Student: The target is an RsmD family RNA methyltransferase from Clostridioides difficile, and the binder is a nanobody, numbered sequentially rather than by an antibody scheme.

Target sequence: MKVLFLNLDFKTAIDKLKLQNSKFDIIFMDPPYYKNMFIEAIEKIDNSNLLNEDGIIVVEHDTNDLFPDKICKLEKTRDKKYGNTTLTFYKMEA

Starting nanobody: QVQLQESGGGLVQAGGSLRLSCAASGSGERVVARGWYRQAPGKLRELVAAIIGEFLTIYADSVKGRFTISRDNAKNTVYLQMNSLKAEDTAVYYCNALATTGSRQYQYWGQGTQVTVSS

Predicted structure:
């Protein structure tokens, strides 16, 4: 299982990974990102084909931030609330 | 840099339980994921369970419902509670940490602890 933890410099990191033809089972992002950066990163992940077939994107974010049901070809499959923090899951649509 | 030390392995009868521990030490890096992998003789190392970020837990299908990963942040320690053990769970179990510093990611491994399940 390959896991990618995306940091603040996600544009450069994603470009490099795309050139290496890298694929991941889980791509994880957490709170230094604000909502617009999360959405931008998810769009770039989809456009760069970084997910394996059953791969997921997981965003750990403030519960009060609402995320779209769909971003490009990625669908929100669930979310799970842990007090003030929520995990939101995206997967490629079938 | 992160150092990892496993403990709690041993010999156990099928149907029994063990708890593995993995203490982490070191500084200068943010540990963003902790997990357990295992390797049986003649097989590839496989994921058993992981905690990613604060709340995400992942389990291999073969251990779901029997194994539980947990952590104690005060002790900087991750646990694997293994219940209803089977012969196919026999393996060397490795703890793993994914850490970041700046824009770089590093993966660290413990030395491994043997788990042997007798029938």
């Amino acid at each position: 299982m390959k896991v990618l933890f995306l940091n603040l410099d996600f544009k450069t990191a994603i470009d490099k990974l795309k050139l290496q033809n890298s694929k991941f089972d889980i791509i994880f992002m957490d709170p230094p990102y604000y909502k617009n950066m999360f959405i931008e990163a998810i769009e770039k992940i989809d456009n760069s084909n970084l997910l394996n077939e059953d791969g997921i994107i997981v965003v750990e974010h403030d519960t009060n931030d609402l995320f779209p049901d769909k971003i490009c070809k990625l669908e929100k499959t669930r979310d799970k609330k842990y007090g003030n923090t929520t995990l939101t899951f995206y997967k490629m649509e079938a | 840099q992160v150092q990892l030390q496993e403990s709690g392995g041993g010999l156990v009868q099928a149907g029994g339980s063990l708890r593995l521990s993995c203490a982490a030490s070191g500084s200068g890096e943010r540990v963003v994921a902790r997990g357990w992998y295992r390797q049986a003789p003649g097989k590839l190392r496989e994921l058993v369970a992981a905690i990613i970020g604060e709340f995400l837990t992942i389990y291999a299908d073969s251990v779901k419902g029997r194994f539980t990963i947990s952590r104690d942040n005060a002790k900087n320690t991750v646990y694997l509670q293994m219940n209803s053990l089977k012969a196919e769970d026999t393996a060397v179990y490795y703890c793993n940490a994914l850490a970041t510093t700046g824009s770089r990611q590093y993966q660290y491994w413990g030395q491994g602890t043997q788990v042997t399940v007798s029938s």

What is the site like?

Tutor: It is a largely hydrophobic stretch of strands, including the target's V3, F5, I26, F28, V58, L87 and F89, with acidic D30 and E60 nearby. All structures and binding outcomes here are computed predictions, not experimental measurements.

Student: Would R30->W/L56->W make the nanobody bind any differently from the starting design?

Tutor: Yes, it is predicted to bind far more weakly. Originally, binder R30 forms a salt bridge with target D30 and rests against target F5, while binder L56 sits among the target's F28, V58, L87 and F89. The variant cannot be placed reliably. Lost charge pairing or crowding could be responsible, and the starting design stays.

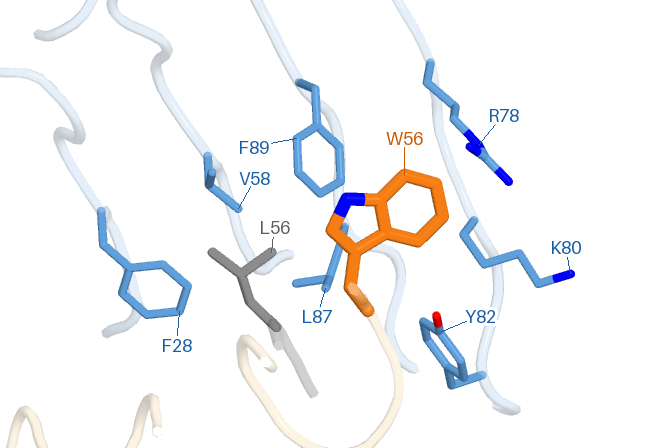
L56->W, with the old side chain gray, the new one orange, and target residues including F28, V58, L87 and F89 blue. Only one of the repeated predictions is pictured each time, with dashes for its possible hydrogen bonds; the description keeps to bonds found in a majority of the models.

Student: True or false: with F55->V/L56->G, the nanobody no longer binds as well as the starting design.

Tutor: True, predicted binding is much poorer. Binder F55 lies against the target's Y82, T85 and L87, beside the patch that binder L56 covers. Shrinking both probably removes too much hydrophobic contact, though there is no dependable structure to inspect.

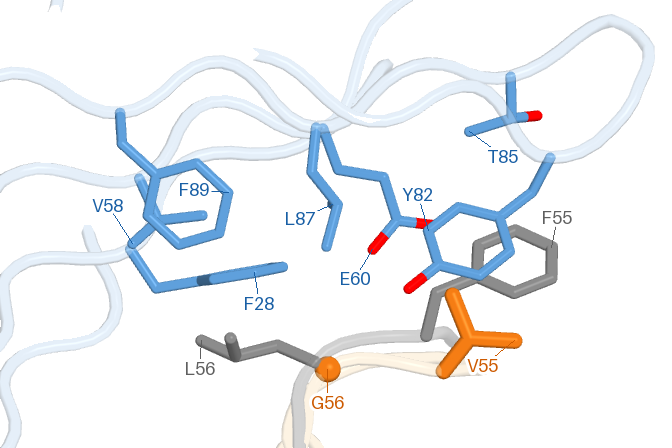
F55->V/L56->G laid onto the earlier pose, with target F28, V58, Y82, T85 and L87.

Student: Can you tell me whether A33->Q improves affinity?

Tutor: Yes, predicted affinity improves, making this the best design so far. Binder A33 in CDR1 has no consistent target contact, and glutamine only grazes target V3. Elsewhere, binder F55 gains a backbone hydrogen bond to target E60 and binder L98 meets target F5, while binder I52 leaves target V3 and I26. The benefit may therefore be indirect, through how the loops settle.

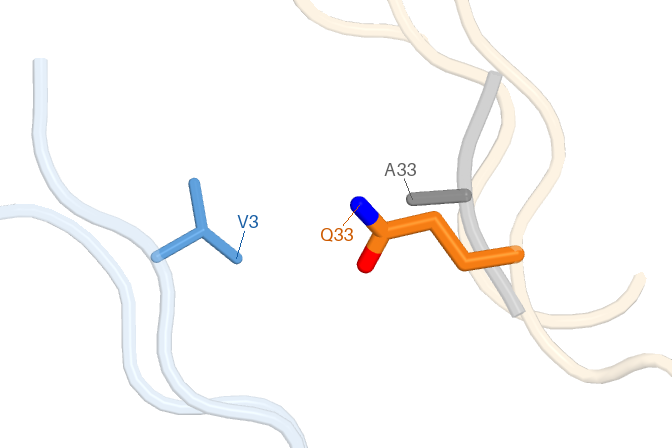
A33->Q beside target V3.

Student: Keeping Q33, would V32->L/Q105->N change binding?

Tutor: Yes, modelled binding is far weaker, so the pair is dropped. Binder residue 32 touches target F5 either way. In CDR3, Q105 hydrogen-bonds to the backbone of target F5, whereas N105 in this variant has no stable contact. That loss may matter, but the two substitutions cannot be separated here.

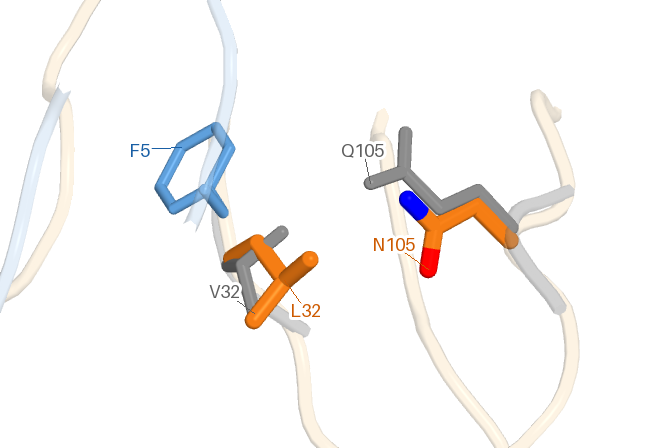
V32->L/Q105->N near target F5, with the old binder laid onto the new pose.

Student: True or false: with E54->K/Q105->N, binding falls short of the best design so far.

Tutor: False; it is predicted to bind better, and both substitutions carry forward. Binder K54 keeps the backbone hydrogen bond to target E60 and also packs against it. Replacing a negative charge with a positive one beside that acid plausibly helps, although it is not tested alone. This time binder N105 holds the bond to target F5's backbone, so asparagine can reach. Binder G102 also gains a backbone-to-backbone bond with target L8.

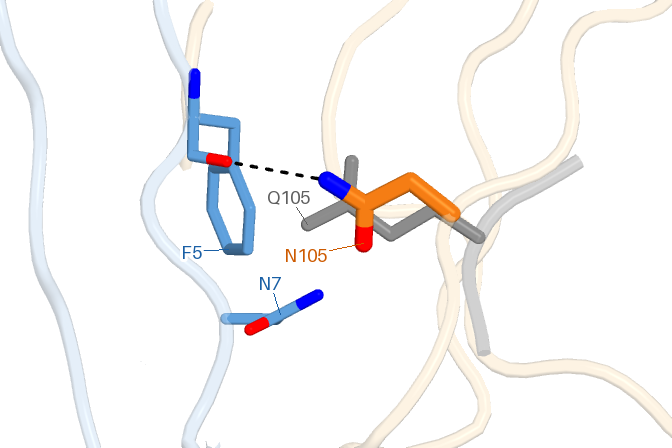
Q105->N with target F5 and N7.

Student: Does V32->L alone improve the affinity of that design?

Tutor: No, predicted affinity drops, and V32 stays. Leucine still touches target F5, and binder Q33 and I52 gain contacts, but CDR3 loses the hydrogen bonds from G102, S103 and N105 to target L8, N7 and F5, respectively. The larger side chain may shift the binder enough to loosen that loop.

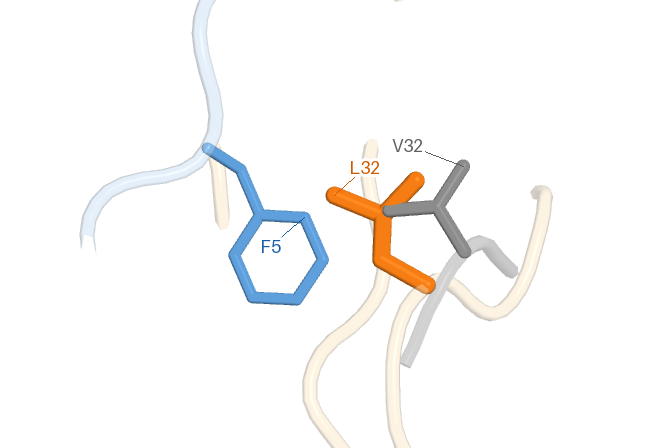
V32->L beside target F5.

Student: Would R30->H make any difference to binding?

Tutor: Yes, computed binding is much weaker. Binder R30 pairs with target D30 and hydrogen-bonds to the backbone of target P31, while histidine hardly reaches the aspartate. The CDR3 bonds to target L8 and F5 also disappear. Histidine is shorter and mostly neutral, which suggests that arginine's reach and charge matter, and R30 stays.

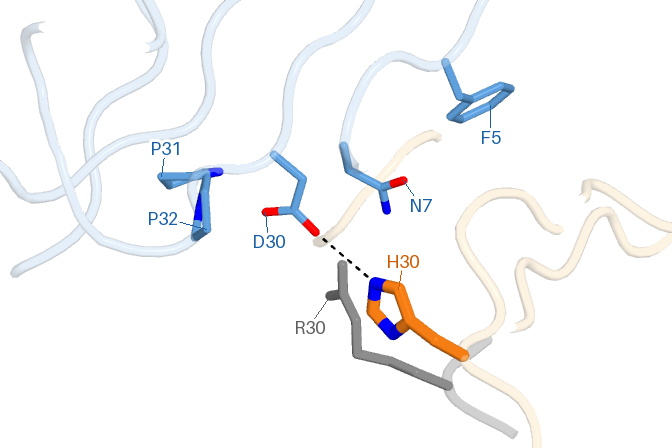
R30->H with target F5, N7, D30, P31 and P32.

Student: True or false: G102->N leaves the nanobody binding less well than the best design so far.

Tutor: False; it is expected to bind about as well. Binder N102 keeps glycine's backbone pairing with target L8, packs against that residue and adds a backbone bond with target D9. Binder T100 also meets target F5. These extra contacts bring no clear gain, so the substitution is not adopted.

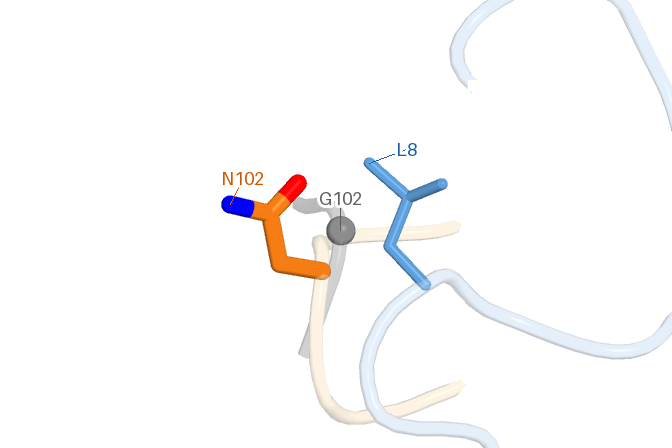
G102->N beside target L8.

Student: Can you tell me whether V32->E/I52->F raises affinity?

Tutor: No, predicted affinity falls sharply, and neither is kept. Binder I52 touches target F28, and phenylalanine extends that to target V3, F5 and I26. Binder E32 still meets target F5 but brings a negative charge near target D30, and binder G102 loses its bond with target L8. Repulsion, the bulkier ring or both could be responsible.

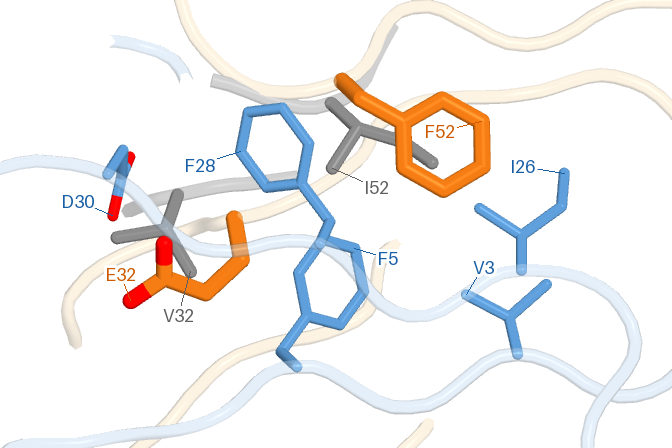
V32->E/I52->F with target V3, F5, I26, F28 and D30.

Student: Would L98->I alter binding?

Tutor: Yes, it is predicted to weaken, so L98 stays. This CDR3 residue leans on target F5 in both forms, and the contacts do not explain the difference. Isoleucine branches closer to the backbone, which might fit less comfortably.

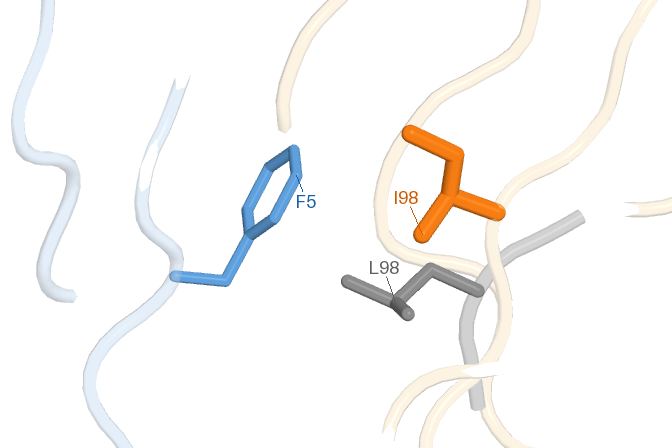
L98->I beside target F5.

Student: True or false: with G53->A/N105->D, the nanobody no longer binds as well.

Tutor: True, modelled binding is far poorer, with no trustworthy placement, and the pair is discarded. Binder G53 skims the target's F28, D30 and E60, where even a methyl group might crowd. Binder N105 bonds to target F5's backbone, and aspartate lacks its side-chain hydrogen-bond donor. Either substitution could do the damage.

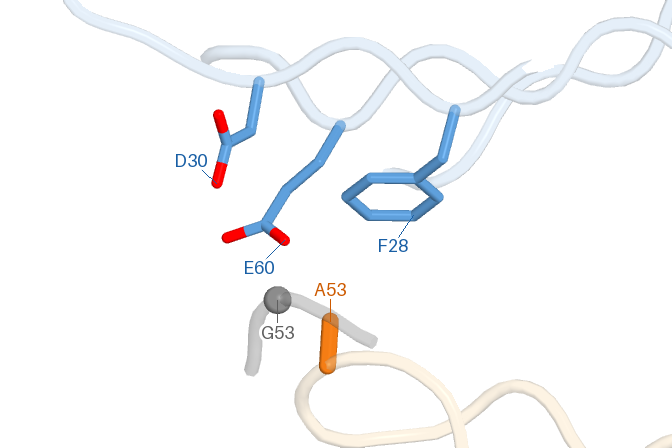
G53->A with target F28, D30 and E60.

Student: Does V32->W/L56->M improve affinity over the best design so far?

Tutor: No, computed affinity drops, so neither carries forward. Binder W32 remains against target F5. Binder M56 keeps target F28 and V58 and adds I26, but gives up leucine's contacts with target L87 and F89. In CDR3, L98 leaves target F5, G102 switches its bond from target L8 to N7, and S103 loses its bond to target N7. The fit seems disturbed in both regions.

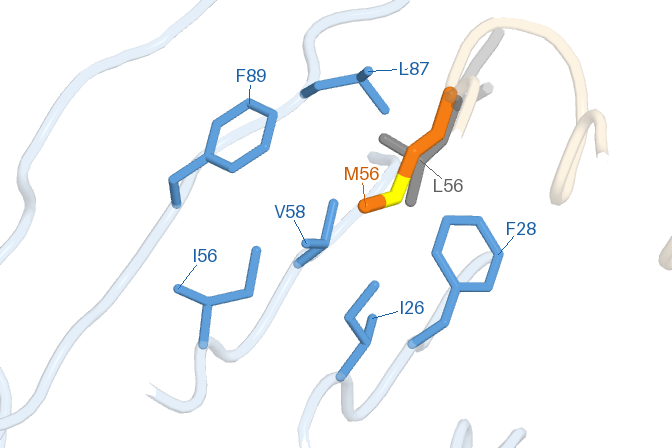
L56->M with target I26, F28, V58, L87 and F89.

Student: Would G53->W/K54->Y change how well it binds?

Tutor: Yes, predicted binding is much weaker, no reliable arrangement emerges, and both are dropped. Tryptophan probably needs more room than binder G53 has beside target F28, D30 and E60. Tyrosine also removes the positive charge of binder K54, which sits against target E60.

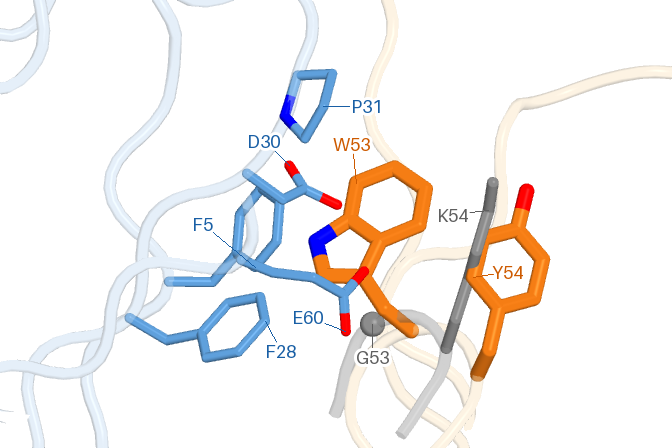
G53->W/K54->Y laid onto the earlier pose, with target F28, D30 and E60.

Student: True or false: with I52->L/G102->Y, binding is poorer than in the best design so far.

Tutor: False; predicted binding improves, and both substitutions are kept. Binder L52 retains target F28 and adds target V3. Where glycine pairs only with target L8's backbone, binder Y102 pairs with the backbones of both L8 and D9 and lies against both residues. Binder I58, T100 and S103 gain contacts with target V3, F5 and D9, respectively. Fuller packing may explain the gain, but G102->N makes similar backbone bonds without a benefit, and neither substitution here is tested alone.

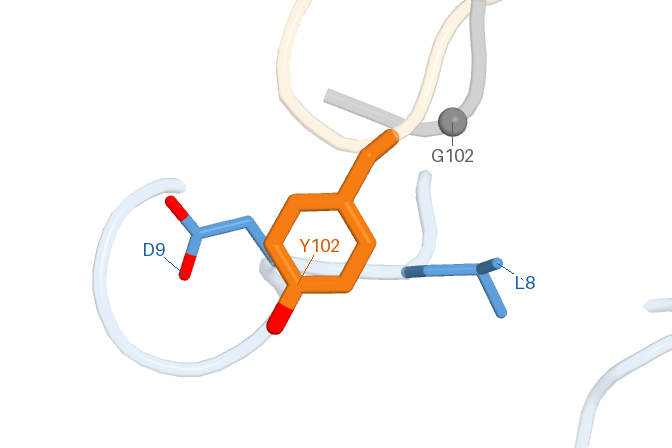
G102->Y with target L8 and D9.

Student: From there, can you tell me whether K54->R/F55->G improves affinity?

Tutor: No, predicted affinity drops steeply, and the pair is rejected. Binder K54 and F55 both make backbone hydrogen bonds to target E60, and the ring rests on target Y82 and T85. The variant has no credible pose. Since arginine preserves the charge, losing the ring and loosening the backbone is the likelier cause, though unproven.

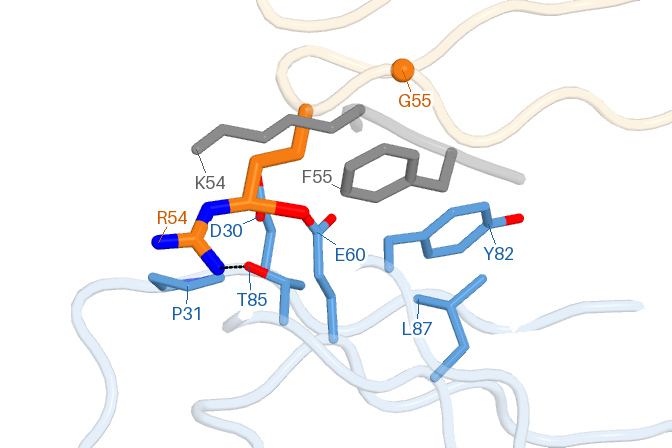
K54->R/F55->G with target D30, E60, Y82, T85 and L87.

Student: Would F55->M/S103->Y bind any differently from the best design so far?

Tutor: Yes, it is predicted to bind far more weakly. Binder M55 still touches target Y82 and T85 and adds L87, but lacks the backbone bond to target E60. Binder Y103 keeps serine's contacts with target N7 and D9, while its neighbor Y102 loses its hold on D9. Those losses may outweigh a new hydrogen bond from binder K54 to target T85.

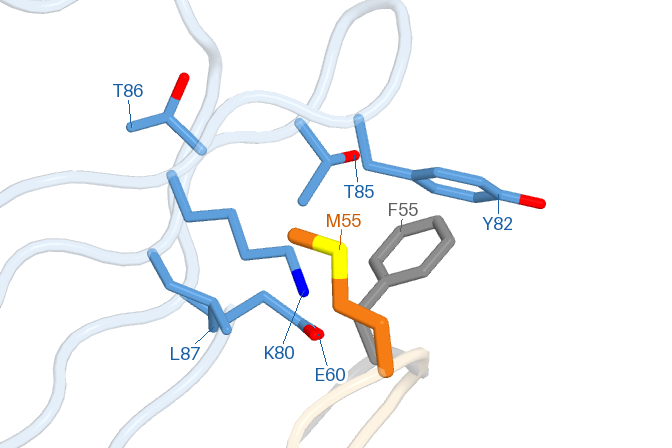
F55->M with target E60, Y82, T85 and L87.

Student: Which design is best overall?

Tutor: The one carrying A33->Q/I52->L/E54->K/G102->Y/Q105->N. It is predicted to bind far better than the start, and its interface is modelled with confidence.

Final nanobody: QVQLQESGGGLVQAGGSLRLSCAASGSGERVVQRGWYRQAPGKLRELVAAILGKFLTIYADSVKGRFTISRDNAKNTVYLQMNSLKAEDTAVYYCNALATTYSRNYQYWGQGTQVTVSS

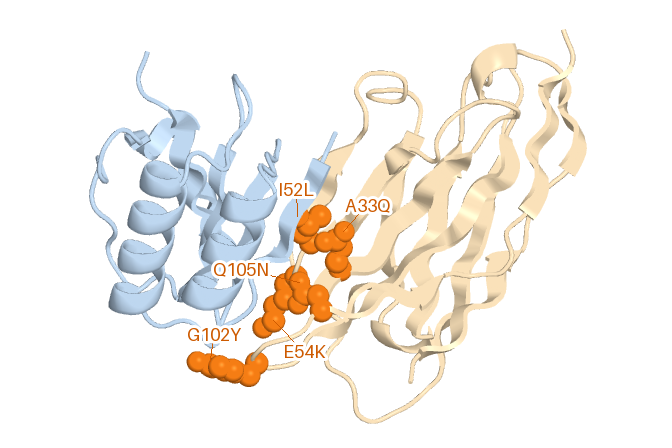
The whole final complex, with the target pale blue, the binder pale orange and side chains that differ from the start as orange spheres.

Student: What does this target want from a binder?

Tutor: The predictions favor hydrophobic CDR2 side chains across the target's strands: L52 on target V3 and F28, aromatic F55 on target Y82 and T85, L56 among target F28, V58, L87 and F89, and I58 on target V3 and I26. Binder V32 and L98 cover target F5, and Q33 seems to help indirectly. They also favor positive side chains by the acids, with binder R30 at target D30 and binder K54 at target E60. CDR3 adds hydrogen bonds, from Y102 to target L8 and D9, S103 to target N7, and N105 to target F5.

In the binder, they argue against histidine at 30, larger residues at 32 and isoleucine at 98. Variants that enlarge G53, replace F55 or L56, or put an acid at 32 or 105 also fare worse, though that evidence comes from paired substitutions. Above all, they favor keeping the strand packing, charge pairs and CDR3 bonds together, since new contacts in one place often come with losses in another.